Nanobody against a probable chorismate pyruvate-lyase: single swaps at the interface, one at a time

Target, a probable chorismate pyruvate-lyase from Piscirickettsiaceae (possibly one domain of it): MPDLTVQSLRQTLAQASWQPERLIQRVAPPDSLRPWLIDRGSLTQNLRRLCPNLSVAVMDEGEQRPTRQEARALQRAPMRRCWVRTVRLHCHGQTWVYARTVIPDLGPGNPWYSLKQLGNQPLGEVLFNTPNLIRSDFQLARVHSNAFARQSLFSNAGTPLLLTEVLTDTLAARL
Binder, the starting nanobody: EVQLVESGGGVVQPGGSLRLSCVASRIINDYDTVAWYRQTPGNQRDWLATIFPFNRTYYADSVKGRFTVSRDNAKNTVYLQMNSLRPEDTALYYCRDQFREYWGQGTLVTVSS

Predicted complex (target, then binder):
Amino acid sequence: MPDLTVQSLRQTLAQASWQPERLIQRVAPPDSLRPWLIDRGSLTQNLRRLCPNLSVAVMDEGEQRPTRQEARALQRAPMRRCWVRTVRLHCHGQTWVYARTVIPDLGPGNPWYSLKQLGNQPLGEVLFNTPNLIRSDFQLARVHSNAFARQSLFSNAGTPLLLTEVLTDTLAARL
Amino acid sequence: EVQLVESGGGVVQPGGSLRLSCVASRIINDYDTVAWYRQTPGNQRDWLATIFPFNRTYYADSVKGRFTVSRDNAKNTVYLQMNSLRPEDTALYYCRDQFREYWGQGTLVTVSS
Repeated sequence: MPDLTVQSLRQTLAQASWQPERLIQRVAPPDSLRPWLIDRGSLTQNLRRLCPNLSVAVMDEGEQRPTRQEARALQRAPMRRCWVRTVRLHCHGQTWVYARTVIPDLGPGNPWYSLKQLGNQPLGEVLFNTPNLIRSDFQLARVHSNAFARQSLFSNAGTPLLLTEVLTDTLAARL
Repeated sequence: EVQLVESGGGVVQPGGSLRLSCVASRIINDYDTVAWYRQTPGNQRDWLATIFPFNRTYYADSVKGRFTVSRDNAKNTVYLQMNSLRPEDTALYYCRDQFREYWGQGTLVTVSS
């Protein structure tokens, strides 16, 4: 697949046909990719074993409108702005993952507030070190002929964070 | 160079059990991902099971409940415990370190009466 921009990634995810995890057969990923779409561990940590030089490039971050699908997943009004962070994970100059994080009401009282200072640090290292972390079941989608997205809601003290990860066809071909 | 070597295959009756071993020439630990596949003649390899870091495991529907993947880091080994074997489980079995793009020789399992 060609590299996505922030806007084309947003549009791709907004147009995707999202399925609950239990209906993964409707998404029809390659069998060997299936565990990677539903594993509840850190995707970034798992990928670093495949590519020790895996790097994070921040494509964009700031206050932005979520897609309607994202707002629905967060149970929020669609035009309310959220903190949105978009990154890509590279191995040897090839994009393996696009990640989009959406956090409503990200201010000083929000338990996710420290994520504003994340810089190029992978979200997974901070996220999976959070005590009392709750992760929802995944929503899954095919986003290109051989590329798939997973989406889940994290909760810290009842406060949501929505993470969407696109596993590119480049990554899928290695699995 | 790092090699994965499969062993433990053999002939077993339907309903029987076997334990396959996947031994690496380098240290395998809780941070490694290893997957098991099988292949019958004339067909592509089928994915069976994956073990992620910290022993998170996933199985193909055809083997779930009958096969169990595990690791023993002290022995540099990943196991595939196969129970309630059926004739359709007859195949050449492979393990794969997800860091490498090549396949080993495999170990043959034959399930017949």

Enzymes of this family split chorismate into 4-hydroxybenzoate and pyruvate. Residues are numbered sequentially along each chain as shown, so the nanobody numbers are not a standard antibody scheme. Structures and outcomes alike are computed, not measured: each change in binding is read from how a structure prediction model rates the variant's interface.

The site on the target is a helical surface with adjoining loops. It offers greasy patches (Pro35, Trp36, Ile38, Leu50), two exposed arginines (Arg49 and Arg174), and a loop carrying the acidic Asp39. In the starting model, the binder's CDR1 meets Arg49 through Tyr31 and Asp32. From CDR2, Phe52, Pro53 and Tyr58 cover the stretch from Pro35 to Asn46, while Arg56 pairs with Asp39. In CDR3, Phe99 rests on Leu50 and Glu101 forms a salt bridge with Arg174. Framework residue Trp47 adds packing against Asp31, Ser32 and Pro35.

Each trial makes one swap in the best design so far, and a swap is kept only if the variant ranks higher.

1. Trial 1 is Phe99 to Tyr, in CDR3. The phenylalanine packs against the target's Leu50. The variant ranks lower, so Phe99 stays. The new tyrosine still packs on Leu50 and also reaches Arg49, so the contacts don't explain the drop. One possibility is that the added hydroxyl is poorly accommodated in a greasy spot.

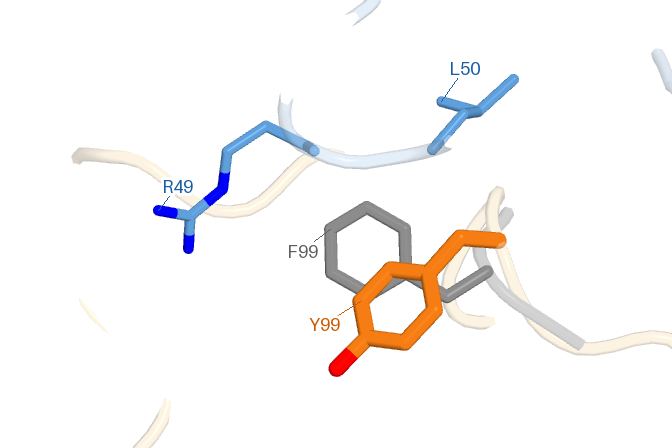
Close-up of Phe99 to Tyr, with the old side chain gray, the new one orange, and target residues Arg49 and Leu50 blue. Only one of the repeated predictions is pictured each time, with dashes for its possible hydrogen bonds; the text follows the consensus of the predictions, so the two can differ.

2. Trial 2 moves to CDR2 with Phe52 to Leu. Phe52 lies against four target residues: Pro35, Trp36, Asp39 and Asn46. The swap is predicted to impair binding severely, and the phenylalanine is retained. The model no longer places the complex with confidence, so there are no new contacts to read. Leucine is greasy too, which suggests that the aromatic ring itself matters here.

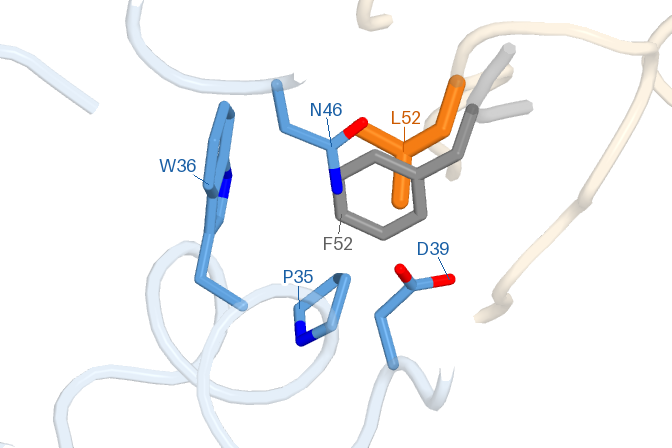
Close-up of Phe52 to Leu, with target residues Pro35, Trp36, Asp39 and Asn46.

3. Trial 3 is Phe52 to Asn, at the same position and against the same four target residues. Predicted binding again falls a long way, and the swap is dropped. As with leucine, no dependable placement comes out. Asparagine is small and polar, and probably can't replace the ring's broad contact with Pro35 and Trp36.

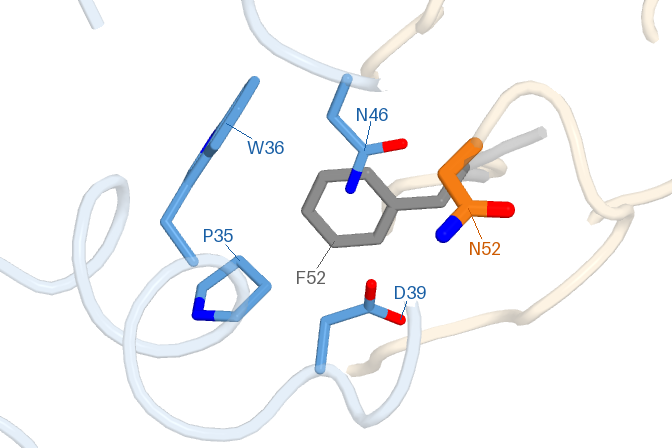
Close-up of Phe52 to Asn, the variant laid onto the earlier design's pose, with target residues Pro35, Trp36, Asp39 and Asn46.

4. Trial 4 is Thr33 to Ser, in CDR1. This trims one methyl group from a side chain that only grazes the target's Trp36. The variant ranks lower, and Thr33 remains. The serine now brushes Asn46 instead of Trp36. Losing the methyl may cost a little greasy contact, though with touches this light the reason is uncertain.

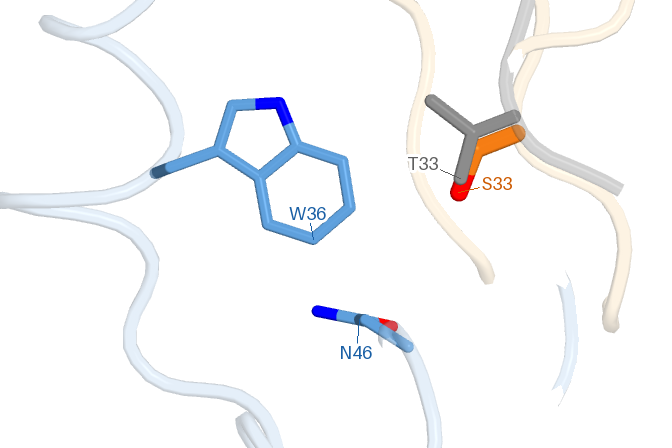
Close-up of Thr33 to Ser, with target residues Trp36 and Asn46.

5. Trial 5 returns to CDR2 with Phe52 to Ser, replacing the ring over Pro35, Trp36, Asp39 and Asn46 with a very small polar group. Binding is predicted to be far worse, so the best design so far is unchanged. The model can't settle on a reliable arrangement. Serine's lack of bulk likely leaves the greasy part of this surface uncovered.

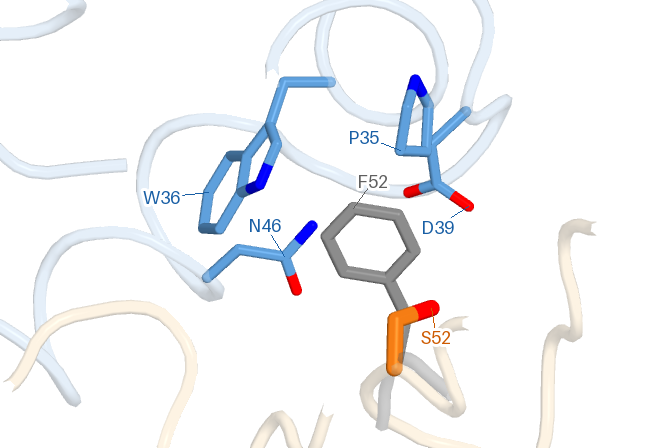
Close-up of Phe52 to Ser, the variant laid onto the earlier design's pose, with target residues Pro35, Trp36, Asp39 and Asn46.

6. Trial 6 is Tyr31 to Glu, in CDR1. The tyrosine packs on the target's Arg49, and its backbone hydrogen-bonds to the same residue. This variant ranks higher and becomes the best design so far. Glu31 makes only light contact with Gln45 and Arg49 in this model, while the binder's Arg56 gains a hydrogen bond to Asn46. A negative charge near the positive Arg49 is a plausible reason for the gain.

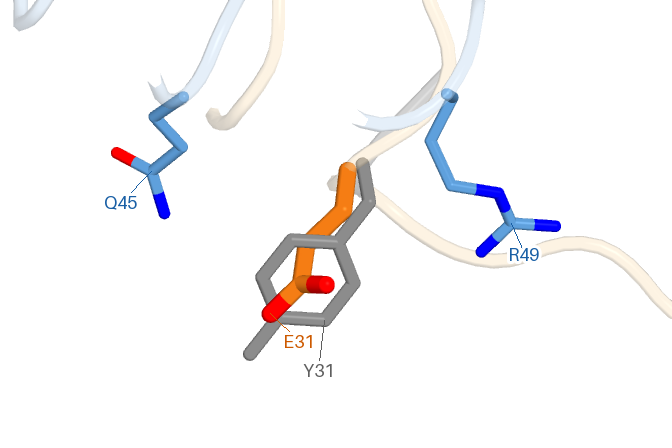
Close-up of Tyr31 to Glu, with target residues Gln45 and Arg49.

7. Trial 7, now with Glu31 in place, is Phe52 to Glu. It puts a negative charge where the ring covers Pro35, Trp36, Asp39 and Asn46. The variant ranks far lower and is set aside. Once more the predicted placement is too uncertain to interpret. Besides losing the ring, the glutamate would probably be repelled by the target's Asp39.

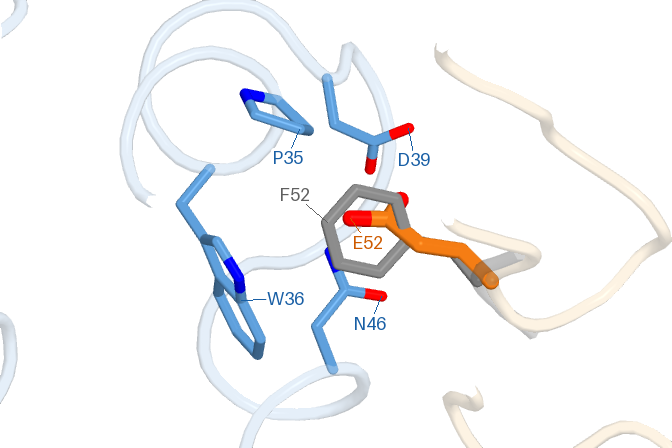
Close-up of Phe52 to Glu, the variant laid onto the earlier design's pose, with target residues Pro35, Trp36, Asp39 and Asn46.

8. Trial 8 is Gln98 to His, in CDR3. The glutamine packs on the target's Leu50 and Leu175. The swap is predicted to improve binding, and His98 is carried forward with Glu31. Histidine keeps both packing contacts, and its side chain adds a hydrogen bond to the backbone of Arg174. Elsewhere, Thr33 gains a hydrogen bond to the backbone of Asn46, while Phe99 stops packing on Cys51. A ring that can both pack and hydrogen-bond seems to suit this mixed spot.

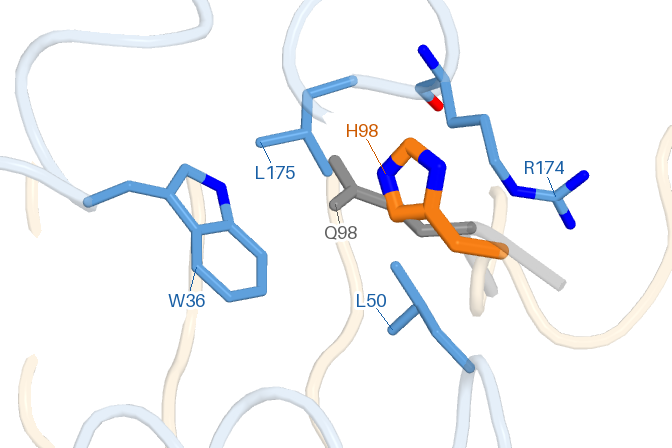
Close-up of Gln98 to His, with target residues Trp36, Leu50, Arg174 and Leu175.

9. Trial 9 is Tyr58 to Arg, in CDR2. The tyrosine packs on Pro35, Ile38 and Asp39 and hydrogen-bonds to Asp39. Predicted binding drops sharply, and Tyr58 is kept. No trustworthy pose emerges. Arginine could in principle attract the negative Asp39, so charge alone apparently doesn't make up for the lost aromatic ring.

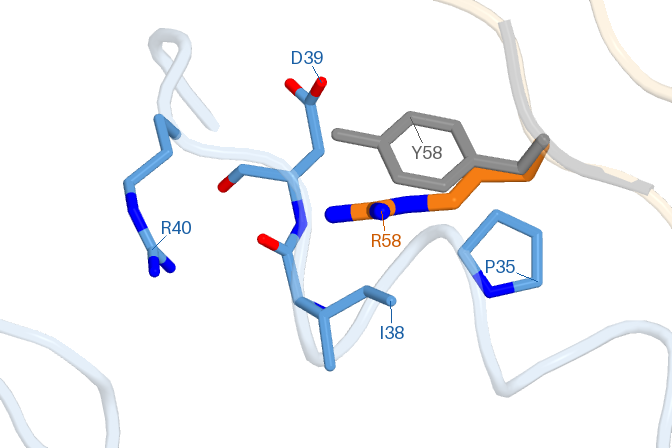
Close-up of Tyr58 to Arg, the variant laid onto the earlier design's pose, with target residues Pro35, Ile38, Asp39 and Arg40.

10. Trial 10 is Arg100 to Thr, in CDR3. The arginine has no steady contact with the target. The variant ranks higher, so Thr100 joins Glu31 and His98 in the best design so far. The threonine just grazes Arg174, and Thr33 now packs on Leu50. Removing a positive charge from the neighborhood of the positive Arg174 may relieve some repulsion.

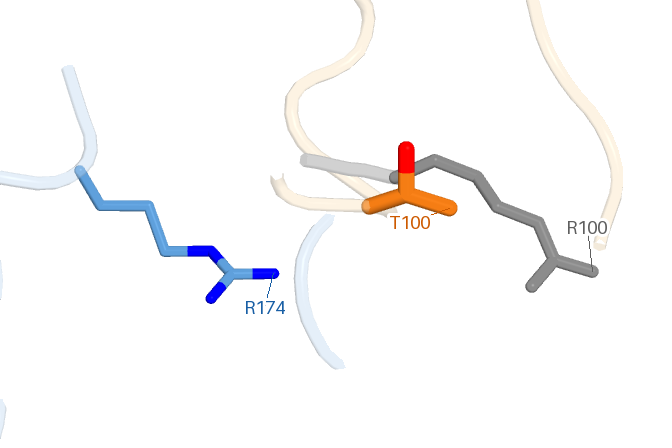
Close-up of Arg100 to Thr, with target residue Arg174.

11. Trial 11 is Asp97 to Asn, near the start of CDR3. The aspartate makes only slight contact with Leu50, and the swap removes its charge while barely altering its size. The result is a large predicted loss, and Asp97 stays. Asn97 itself grazes Arg49 and Leu50, but contacts fade elsewhere: Asp32 stops packing on Arg49, Pro53 on Asn46, and Thr33 loses its hydrogen bond to the Asn46 backbone. Glu31 gains a backbone hydrogen bond to Arg49. The negative charge evidently matters in the model, perhaps by supporting the binder's own loops, but the direct contacts don't show how.

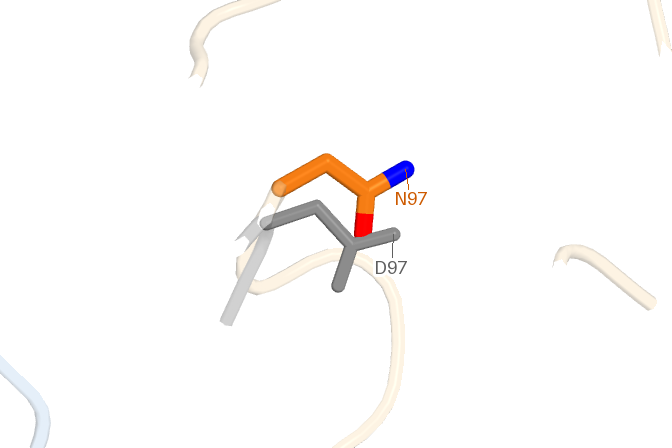
Close-up of Asp97 to Asn, where no target residue is close enough to be drawn.

12. Trial 12 is Phe99 to Asp. In the current model the phenylalanine packs on Pro52, and its backbone hydrogen-bonds to Arg174. The variant ranks lower, and Phe99 is kept. Asp99 only skims Arg49 and Pro52. Glu31 loses its salt bridge with Arg49, Thr33 its packing on Leu50, and His98 its backbone hydrogen bond to Arg174, while the binder's Arg26 newly packs on Arg49. A small charged group is probably a poor replacement for a greasy ring beside Pro52.

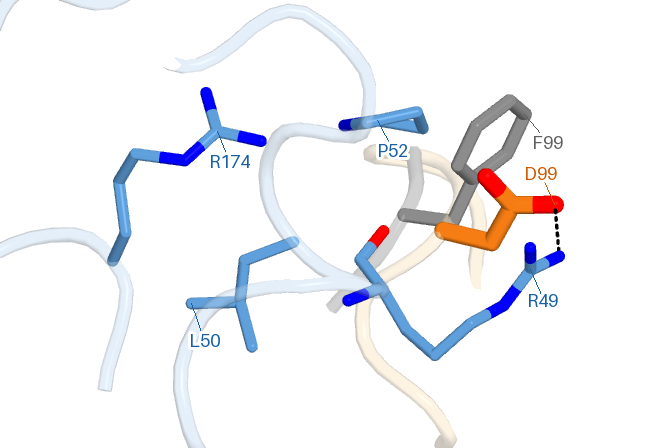
Close-up of Phe99 to Asp, with target residues Arg49, Leu50, Pro52 and Arg174.

13. Trial 13 is Pro53 to Thr, in CDR2, where the proline packs on Gln45 and Asn46. Binding is predicted to suffer badly, and the proline remains. The complex can't be placed with confidence. Proline is rigid and threonine is not, so a looser CDR2 loop is one possible cause.

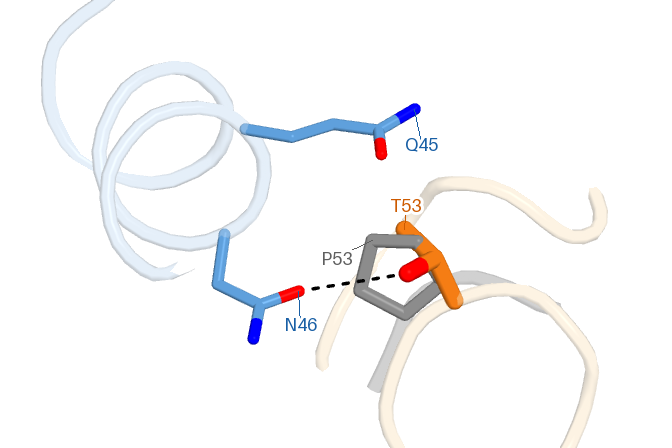
Close-up of Pro53 to Thr, with target residues Gln45 and Asn46.

14. Trial 14 is His98 to Met. The histidine packs on Leu50 and Leu175, its side chain hydrogen-bonds to the backbone of Arg174, and its own backbone hydrogen-bonds to Arg174 as well. The variant ranks far lower, so His98 stays. Methionine keeps the packing but loses both hydrogen bonds, which fits a need for polarity as well as grease. The CDR1 contacts shift too, including loss of the Glu31 salt bridge with Arg49, so position 98 may not account for the whole drop.

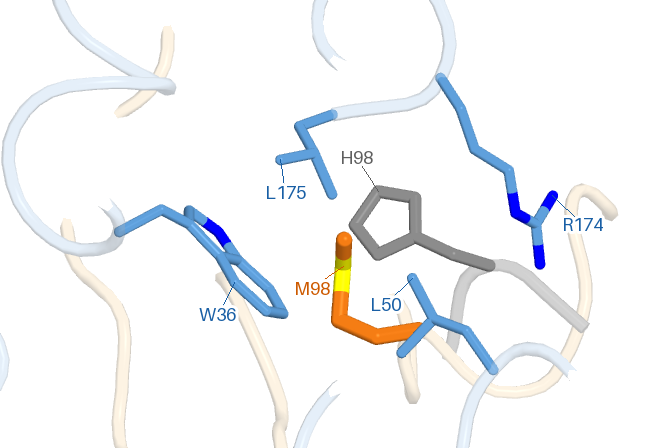
Close-up of His98 to Met, with target residues Trp36, Leu50, Arg174 and Leu175.

15. Trial 15 is Tyr58 to Leu, taking away the ring that packs on Pro35, Ile38 and Asp39 and the hydroxyl that goes with it. Predicted binding is much poorer, and Tyr58 stays. The model finds no convincing placement. Leucine is greasy but has neither an aromatic ring nor any way to hydrogen-bond to Asp39.

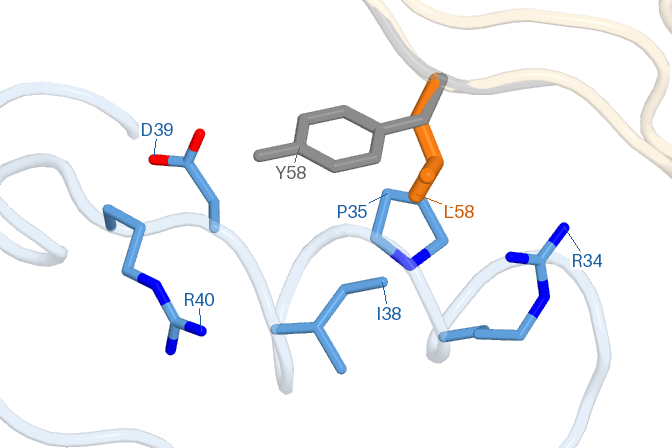
Close-up of Tyr58 to Leu, the variant laid onto the earlier design's pose, with target residues Arg34, Pro35, Ile38, Asp39 and Arg40.

The overall best is therefore the design from trial 10, with Tyr31 to Glu, Gln98 to His and Arg100 to Thr. It ranks far higher than the start, and its interface is predicted with confidence. In it, Glu31 and Asp32 both form salt bridges with Arg49.

Final design: EVQLVESGGGVVQPGGSLRLSCVASRIINDEDTVAWYRQTPGNQRDWLATIFPFNRTYYADSVKGRFTVSRDNAKNTVYLQMNSLRPEDTALYYCRDHFTEYWGQGTLVTVSS

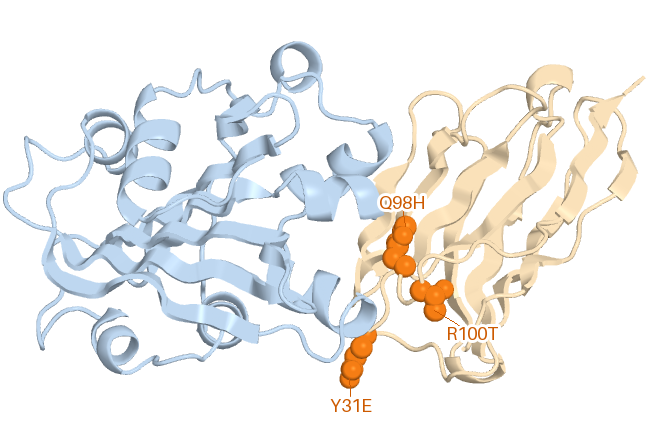
The whole final complex, target pale blue and binder pale orange, with the side chains that differ from the start as orange spheres.

What this target wants from a binder

The predictions favor an aromatic anchor in CDR2. Phe52 sits over Pro35 and Trp36, and leucine, asparagine, serine and glutamate all fail badly there. Tyr58 covers Pro35 and Ile38 while hydrogen-bonding to Asp39, and neither arginine nor leucine replaces it. Between them, Pro53 is favored over threonine against Gln45 and Asn46.

The target's arginines favor acidic partners. Glutamate at 31 outranks tyrosine near Arg49. Asp32 on Arg49, Glu101 on Arg174 and Arg56 on Asp39 look like well-matched charges, but none of the three was swapped, so their value is inferred from contacts alone.

In CDR3, position 98 favors a side chain that packs on Leu50 and Leu175 and also hydrogen-bonds near Arg174: histidine ranks above glutamine and far above methionine. Position 99 favors phenylalanine over tyrosine or aspartate, and position 100 favors threonine over arginine. Asp97 and Thr33 are worth keeping, though their contacts only partly explain why.

What to avoid, on these predictions, is removing the CDR2 rings, placing positive charge near Arg174 without a partner, and judging a residue such as Asp97 expendable because it hardly meets the target.